# Fitting a nanobody to a CheW-like domain

The surface this nanobody covers, on a bacterial CheW-like domain-containing protein, is built mostly from strands, with contributions from a helix and loops. It offers hydrophobic side chains, exposed backbone and charges of both signs.

Target sequence: MDIFIFEAAGHNLAIEAKYVYRIADSVNIVPVPLMPSCYEGLLYYRGDLFDVIDMGRLMERDASLLHDDPVIILLKWDIGKLGLIPDRIVGMKWVEHDGASGTVIGQEGDAAKLMTPDDIWHKLTGLAYGT

Starting nanobody: QVQLQESGGGLVQAGGSLRLSCAASGFLFRLYTYGWYRQAPGKEREFVAWIKYDGSTDYADSVKGRFTISRDNAKNTVYLQMNSLKPEDTAVYYCARGLFPRDLDDDYWGQGTQVTVSS

Backbone model:
Amino acid sequence: MDIFIFEAAGHNLAIEAKYVYRIADSVNIVPVPLMPSCYEGLLYYRGDLFDVIDMGRLMERDASLLHDDPVIILLKWDIGKLGLIPDRIVGMKWVEHDGASGTVIGQEGDAAKLMTPDDIWHKLTGLAYGT
Amino acid sequence: QVQLQESGGGLVQAGGSLRLSCAASGFLFRLYTYGWYRQAPGKEREFVAWIKYDGSTDYADSVKGRFTISRDNAKNTVYLQMNSLKPEDTAVYYCARGLFPRDLDDDYWGQGTQVTVSS
């Protein structure tokens, strides 16, 4: 499978690249009040509405890295749409894997944790109601 | 926004060669699949070739063995080496990008470069 790898709060994370719809820059995110600190707001992009999340602050609640003109990884899957702001895009590679979430992929220095869009969504909703 | 700029087109005699270039702006060049399409007057746009992030390629049957697509990630540039050119290769050639080969129909098309092959 093709995997898309990015860094957030010192973590290397991977998502199956089939979920990556687009990578956007220079977009207008509309803030929404009373959301967790990782929630950046709403993005209307080419007819779709995305919830935009700072992945560094999602992984580490007190992460302080600011993104002045962020690159946004737009995800679409069967039940959802998310925009992810990484600290850094690492790249794409092909791996022999079945897509099981939570698995560490790659070797020592290139290891990345595989997540699904649903894993990310559940982590976000846990913060919105549990904090 | 990404911009794609094609160059290297021109007039060439049949049996000759041309090398097209596609310069891409933006820091994400290494992630994308790039491709070439062509369109002759009054015809539908025709797939020519693509190259993925990992260097894997595919070609239309009509150009296989004559054309070679390549990429230089250090220069943010994609090339189409066209050899053994035929009059039927006459078209405007467009560079395109997408994350995957299926996404090359996205909105990120270049301006095009004219290739004219005389008999």

All structures and binding effects here come from computer prediction, not from laboratory tests. Numbering runs sequentially along each chain, without an antibody scheme, and residues belong to the binder unless marked as the target's. Each mutant is compared with the parent sequence, the best design so far.

## Y53V

Q: Y53 in CDR2 lies against target D2, M92 and K93, hydrogen bonding to target D2 and the backbone of target K93 and W94. Rank Y53V against the parent sequence: which binds more strongly?

A: The parent sequence is predicted to bind far more strongly. The mutant cannot be placed reliably, and valine is probably too short to cover this patch.

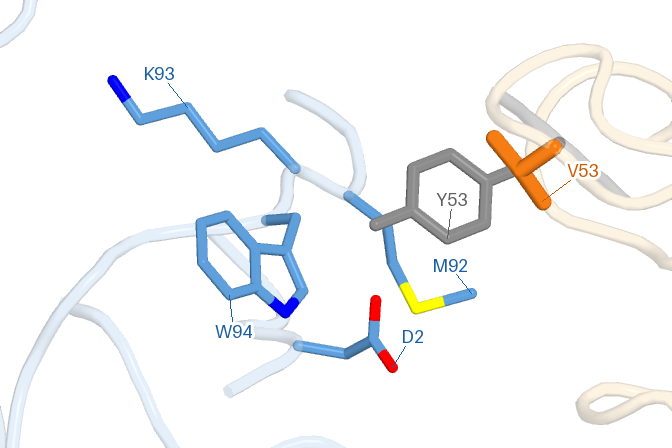
Y53V laid onto the earlier design's pose, with the old side chain gray, the new one orange, and target D2, M92, K93 and W94 blue. Throughout, dashed lines are the polar contacts of just the one model drawn; the text goes by what most predictions agree on, which may be fewer bonds.

## Y32L

Q: Y32 in CDR1 only grazes target I23. Is Y32L positive, negative or null for affinity?

A: Negative, the prediction says, and no dependable binding arrangement emerges. So faint a contact does not explain the loss, though the ring may help shape the binder's loops.

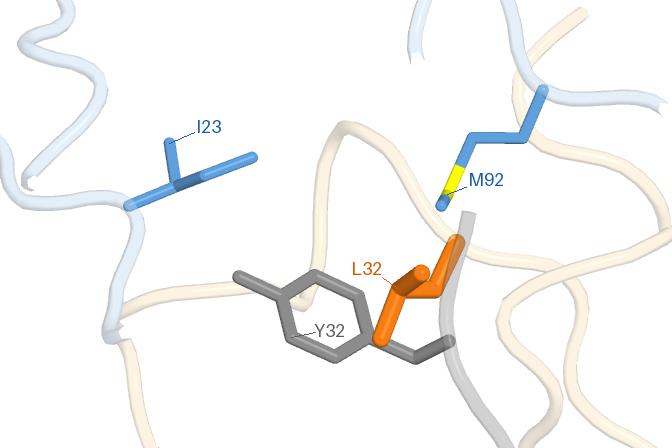
Y32L beside target I23 and M92.

## Y53I+F100I

Q: Y53 occupies its patch at target D2 and M92 to W94, while F100 in CDR3 rests on target D2, A17 and M92. Consider Y53I+F100I. Does it raise, lower or preserve binding?

A: It lowers predicted binding sharply and leaves the binder's placement uncertain. Losing both rings probably removes broad packing surfaces, but the swaps' shares cannot be separated.

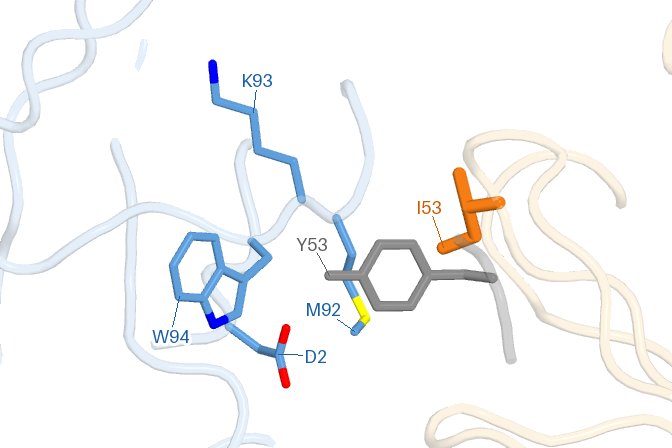
Y53I with target D2, M92, K93 and W94.

## L31I

Q: L31 in CDR1 sits against target F4, I89 and G91. Would the binder bind better or worse after L31I?

A: Better, as modelled, so L31I joins the parent sequence. Isoleucine touches target F4 and G91 but not target I89. Contacts alone do not explain the gain; branching nearer the backbone may suit the local shape.

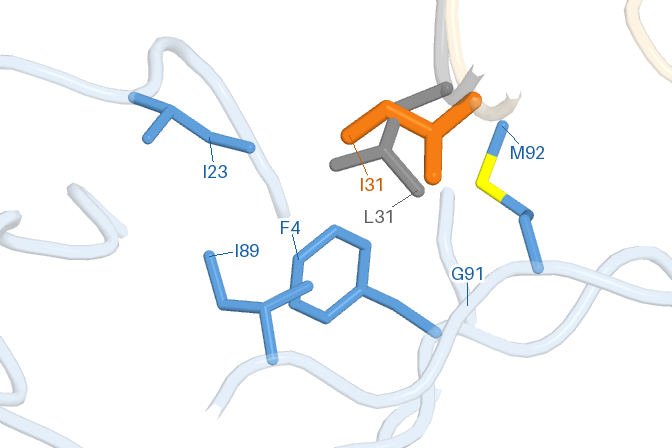
L31I among target F4, I23, I89, G91 and M92.

## R102Y

Q: R102 in CDR3 has no lasting contact with the target. Which binds more strongly, R102Y or the parent sequence?

A: Neither; their predicted binding looks equivalent, and the swap is not kept. Tyrosine also stays off the target. Elsewhere, R30 gains a hydrogen bond to the backbone of target I89, and L99 and D103 engage target R22, without evident benefit.

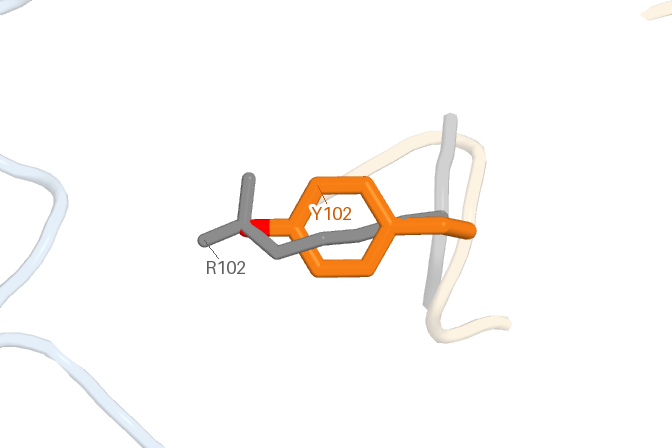
Close-up of R102Y.

## F100H

Q: In the current parent sequence, F100 leans on target A17. Is F100H positive, negative or null for affinity?

A: Positive, by prediction, and the swap is carried forward. Histidine keeps that packing and hydrogen bonds to the backbone of target A17 and V20, plausibly satisfying polar groups that phenylalanine cannot. L99 also gains packing against target R22 and I23, and D103 a salt bridge with target R22.

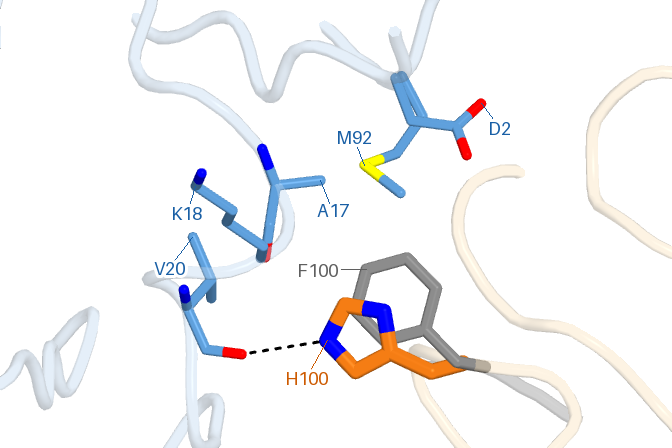
F100H with target D2, A17, K18, V20 and M92.

## Y53W+L104W

Q: Y53 still packs and hydrogen bonds around target D2 and K93, while L104 in CDR3 has no regular partner on the target. Consider Y53W+L104W. Does it raise, lower or preserve binding?

A: It raises computed binding, and both swaps enter the parent sequence. W53 gives up the hydrogen bonds but spreads over target D2, M92, K93 and W94, while W104 just brushes target R22. Either large ring could be helping, and this mutant cannot say which.

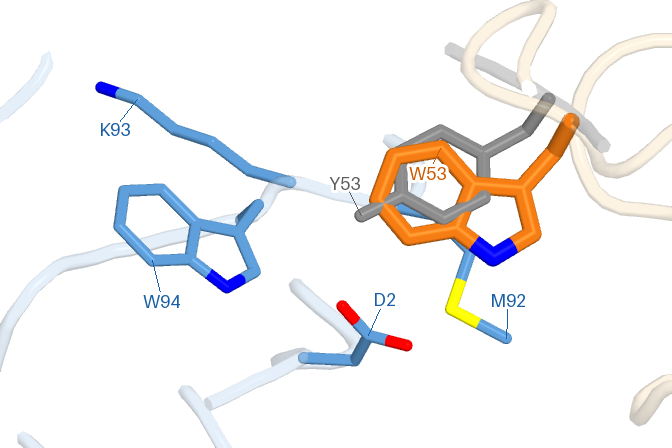
Y53W with target D2, M92, K93 and W94.

## L28G

Q: L28 in CDR1 now rests against target I89. Would the binder bind better or worse after L28G?

A: Worse, according to the prediction. Glycine loses the contact and, although F27 reaches target I89 instead, R30 loses its hydrogen bond to that residue's backbone. Less hydrophobic packing and a looser loop are likely causes.

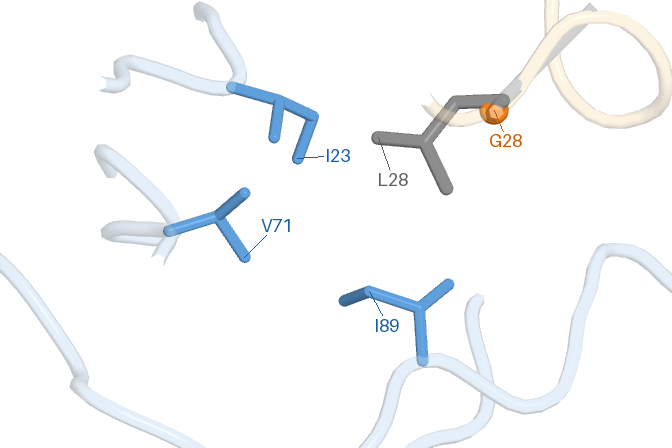
L28G near target I23, V71 and I89.

## D105R

Q: D105 in CDR3 forms salt bridges with target R22 and R46. Rank D105R against the parent sequence: which binds more strongly?

A: The parent sequence is expected to be stronger. R105 finds no stable contact with the target, presumably because the arginines that attract aspartate repel a positive side chain.

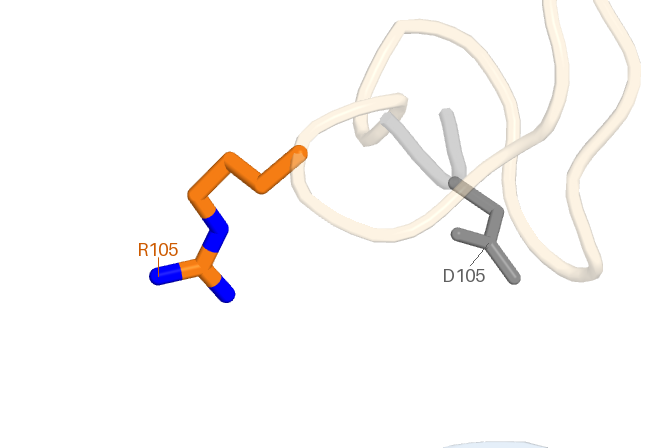
D105R, with the old binder laid onto the new pose.

## W53Y

Q: W53 covers target D2, M92, K93 and W94. How would you rate W53Y for affinity: positive, negative or null?

A: Null, as computed, so W53 stays. Tyrosine recovers its hydrogen bonds, which may offset its smaller surface. Since either ring serves with W104 present, the earlier joint gain may owe more to L104W, though its light contact does not show why.

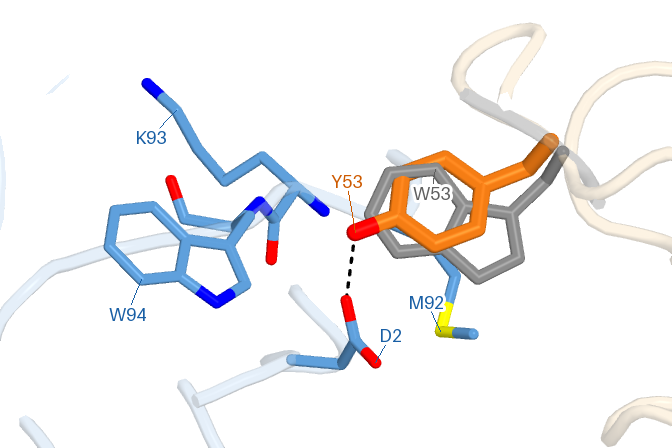
W53Y with target D2, M92, K93 and W94.

## D105Y

Q: D105 pairs its charge with target R22 and R46. Consider D105Y. Does it raise, lower or preserve binding?

A: It lowers modelled binding. Tyrosine lies against target R22, and D107 picks up a salt bridge to that arginine, but these apparently cannot replace an acid engaging both positive groups.

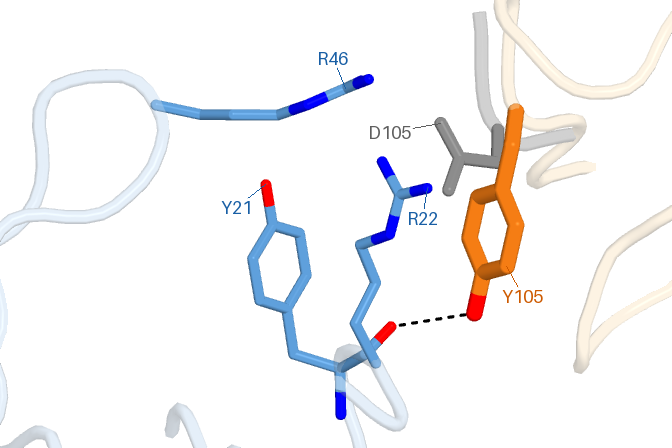
D105Y beside target Y21, R22 and R46.

## H100M

Q: H100 touches target A17 and hydrogen bonds to the backbone of target A17 and V20. Would binding be better or worse after H100M?

A: Worse, the model suggests. Methionine only skims target D2, A17 and M92, and L99 loses contact with target R22. This supports the inference that histidine's hydrogen bonds matter more here than hydrophobic bulk.

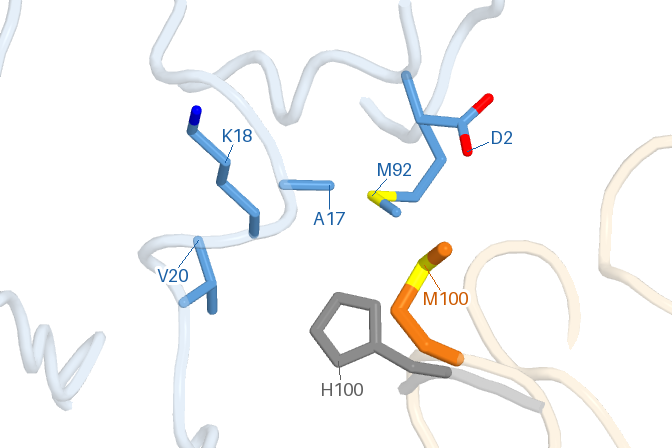
H100M with target D2, A17, K18, V20 and M92.

## D105Q

Q: D105 bridges target R22 and R46. Between D105Q and the parent sequence, which binds more strongly?

A: The parent sequence, by prediction. Q105 hydrogen bonds to the backbone of target Y21, uses its own backbone to bond with target R22 and R46, and lies along target R22. Even this well-connected neutral residue falls short, which points to negative charge as the useful property.

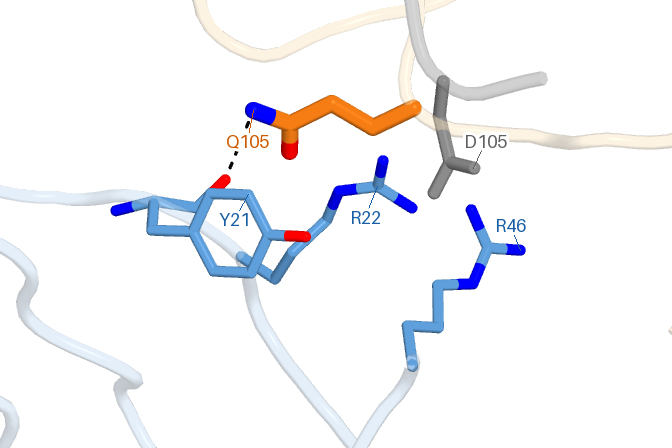
D105Q beside target Y21, R22 and R46.

## L99Y

Q: L99 in CDR3 nestles among target V20, R22 and I23. Is L99Y positive, negative or null for affinity?

A: Strongly negative in the prediction, with no trustworthy placement of the mutant. A site that fits leucine probably cannot take a longer, rigid ring with a polar tip.

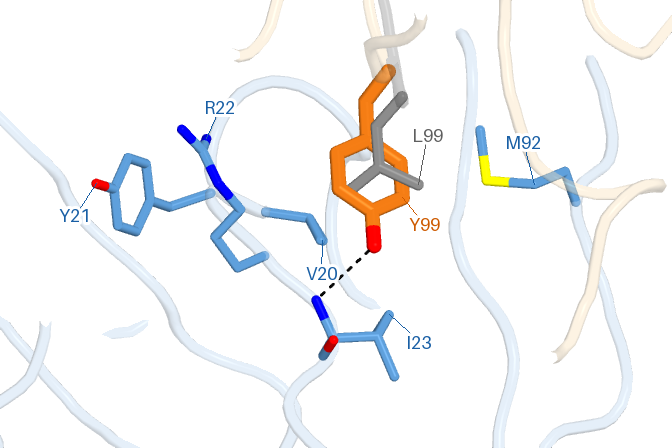
L99Y among target V20, Y21, R22, I23 and M92.

## I31L

Q: I31 now contacts target G91 and M92. Consider I31L. Does it raise, lower or preserve binding?

A: It lowers expected binding. Leucine retains only target G91, F27 shifts from target D69 to target D25, and R30 loses its bond to the backbone of target I89. Isoleucine is thus preferred in both backgrounds, perhaps because it positions the surrounding loop.

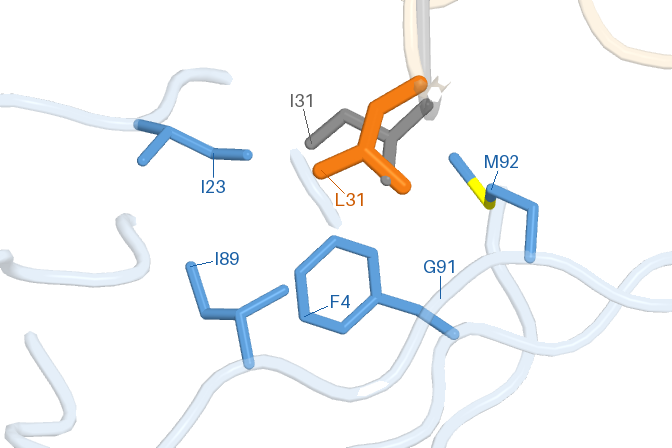
I31L among target F4, I23, I89, G91 and M92.

## R30Y

Q: R30 in CDR1 hydrogen bonds to the backbone of target I89 and V90. Would the binder bind better or worse after R30Y?

A: Neither; predicted binding is similar, and R30 stays. Tyrosine keeps only the bond to target V90, and F27 leaves target D69. The lost contacts therefore seem dispensable, at least with tyrosine here.

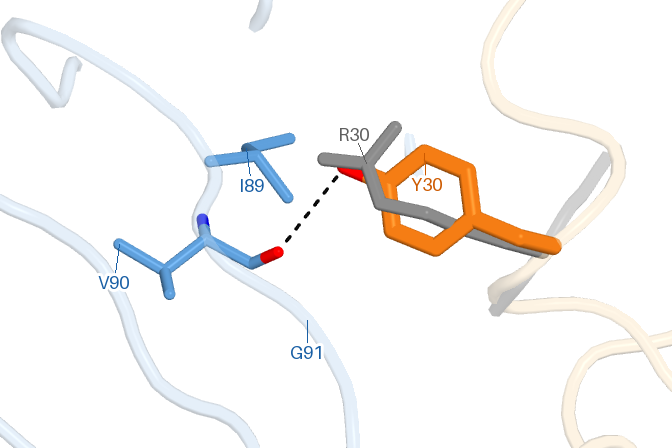
R30Y with target I89, V90 and G91.

## Y32E

Q: Y32 makes only glancing contact with target I23. Rank Y32E against the parent sequence: which binds more strongly?

A: The parent sequence is computed to be stronger. Glutamate has no consistent target contact, and although L28 gains target I23 and I31 gains target F4, D105 loses its salt bridge to target R22. Together with Y32L, this suggests that tyrosine supports the interface indirectly.

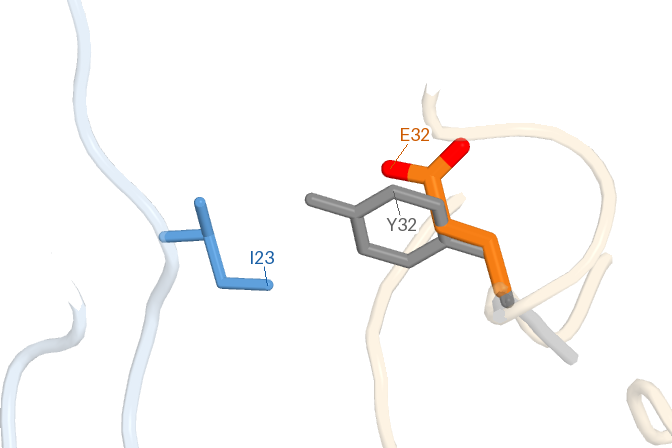
Y32E near target I23.

## The design with L31I+Y53W+F100H+L104W

The best design overall carries these four swaps. It is predicted to bind far better than the starting nanobody, with moderate confidence in the modelled interface.

Final sequence: QVQLQESGGGLVQAGGSLRLSCAASGFLFRIYTYGWYRQAPGKEREFVAWIKWDGSTDYADSVKGRFTISRDNAKNTVYLQMNSLKPEDTAVYYCARGLHPRDWDDDYWGQGTQVTVSS

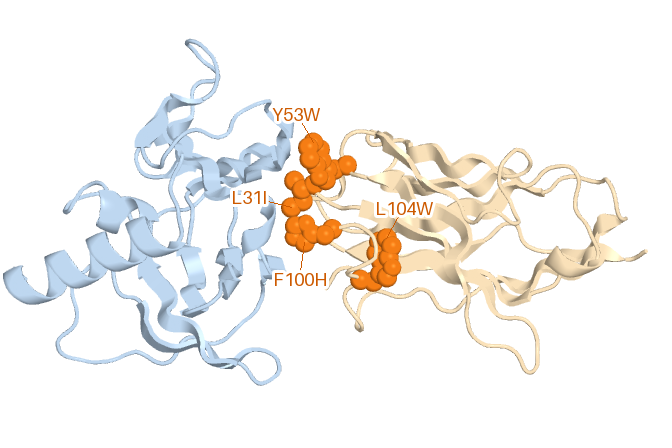
The whole final complex, with the target pale blue, the binder pale orange, and side chains that differ from the start as orange spheres.

## What this target wants

In CDR3, the predictions favor leucine at 99 against target V20, R22 and I23, histidine at 100 to bond with the target's backbone, and a negative charge at 105 for target R22 and R46. Tryptophan at 104 may also help.

In CDR2, they favor a large aromatic residue at 53, either tyrosine or tryptophan. In CDR1, they prefer hydrophobic leucine at 28, isoleucine at 31 and tyrosine at 32, while 30 accepts arginine or tyrosine. F27 adds packing, and K52 and D107 form salt bridges with target D2 and R46 respectively, though no swap tests these residues.

The predictions argue against small aliphatic residues at 53, tyrosine's bulk at 99, methionine at 100, glycine at 28, and neutral or positive residues at 105. They also caution against treating a lightly touching residue such as Y32 as free to change.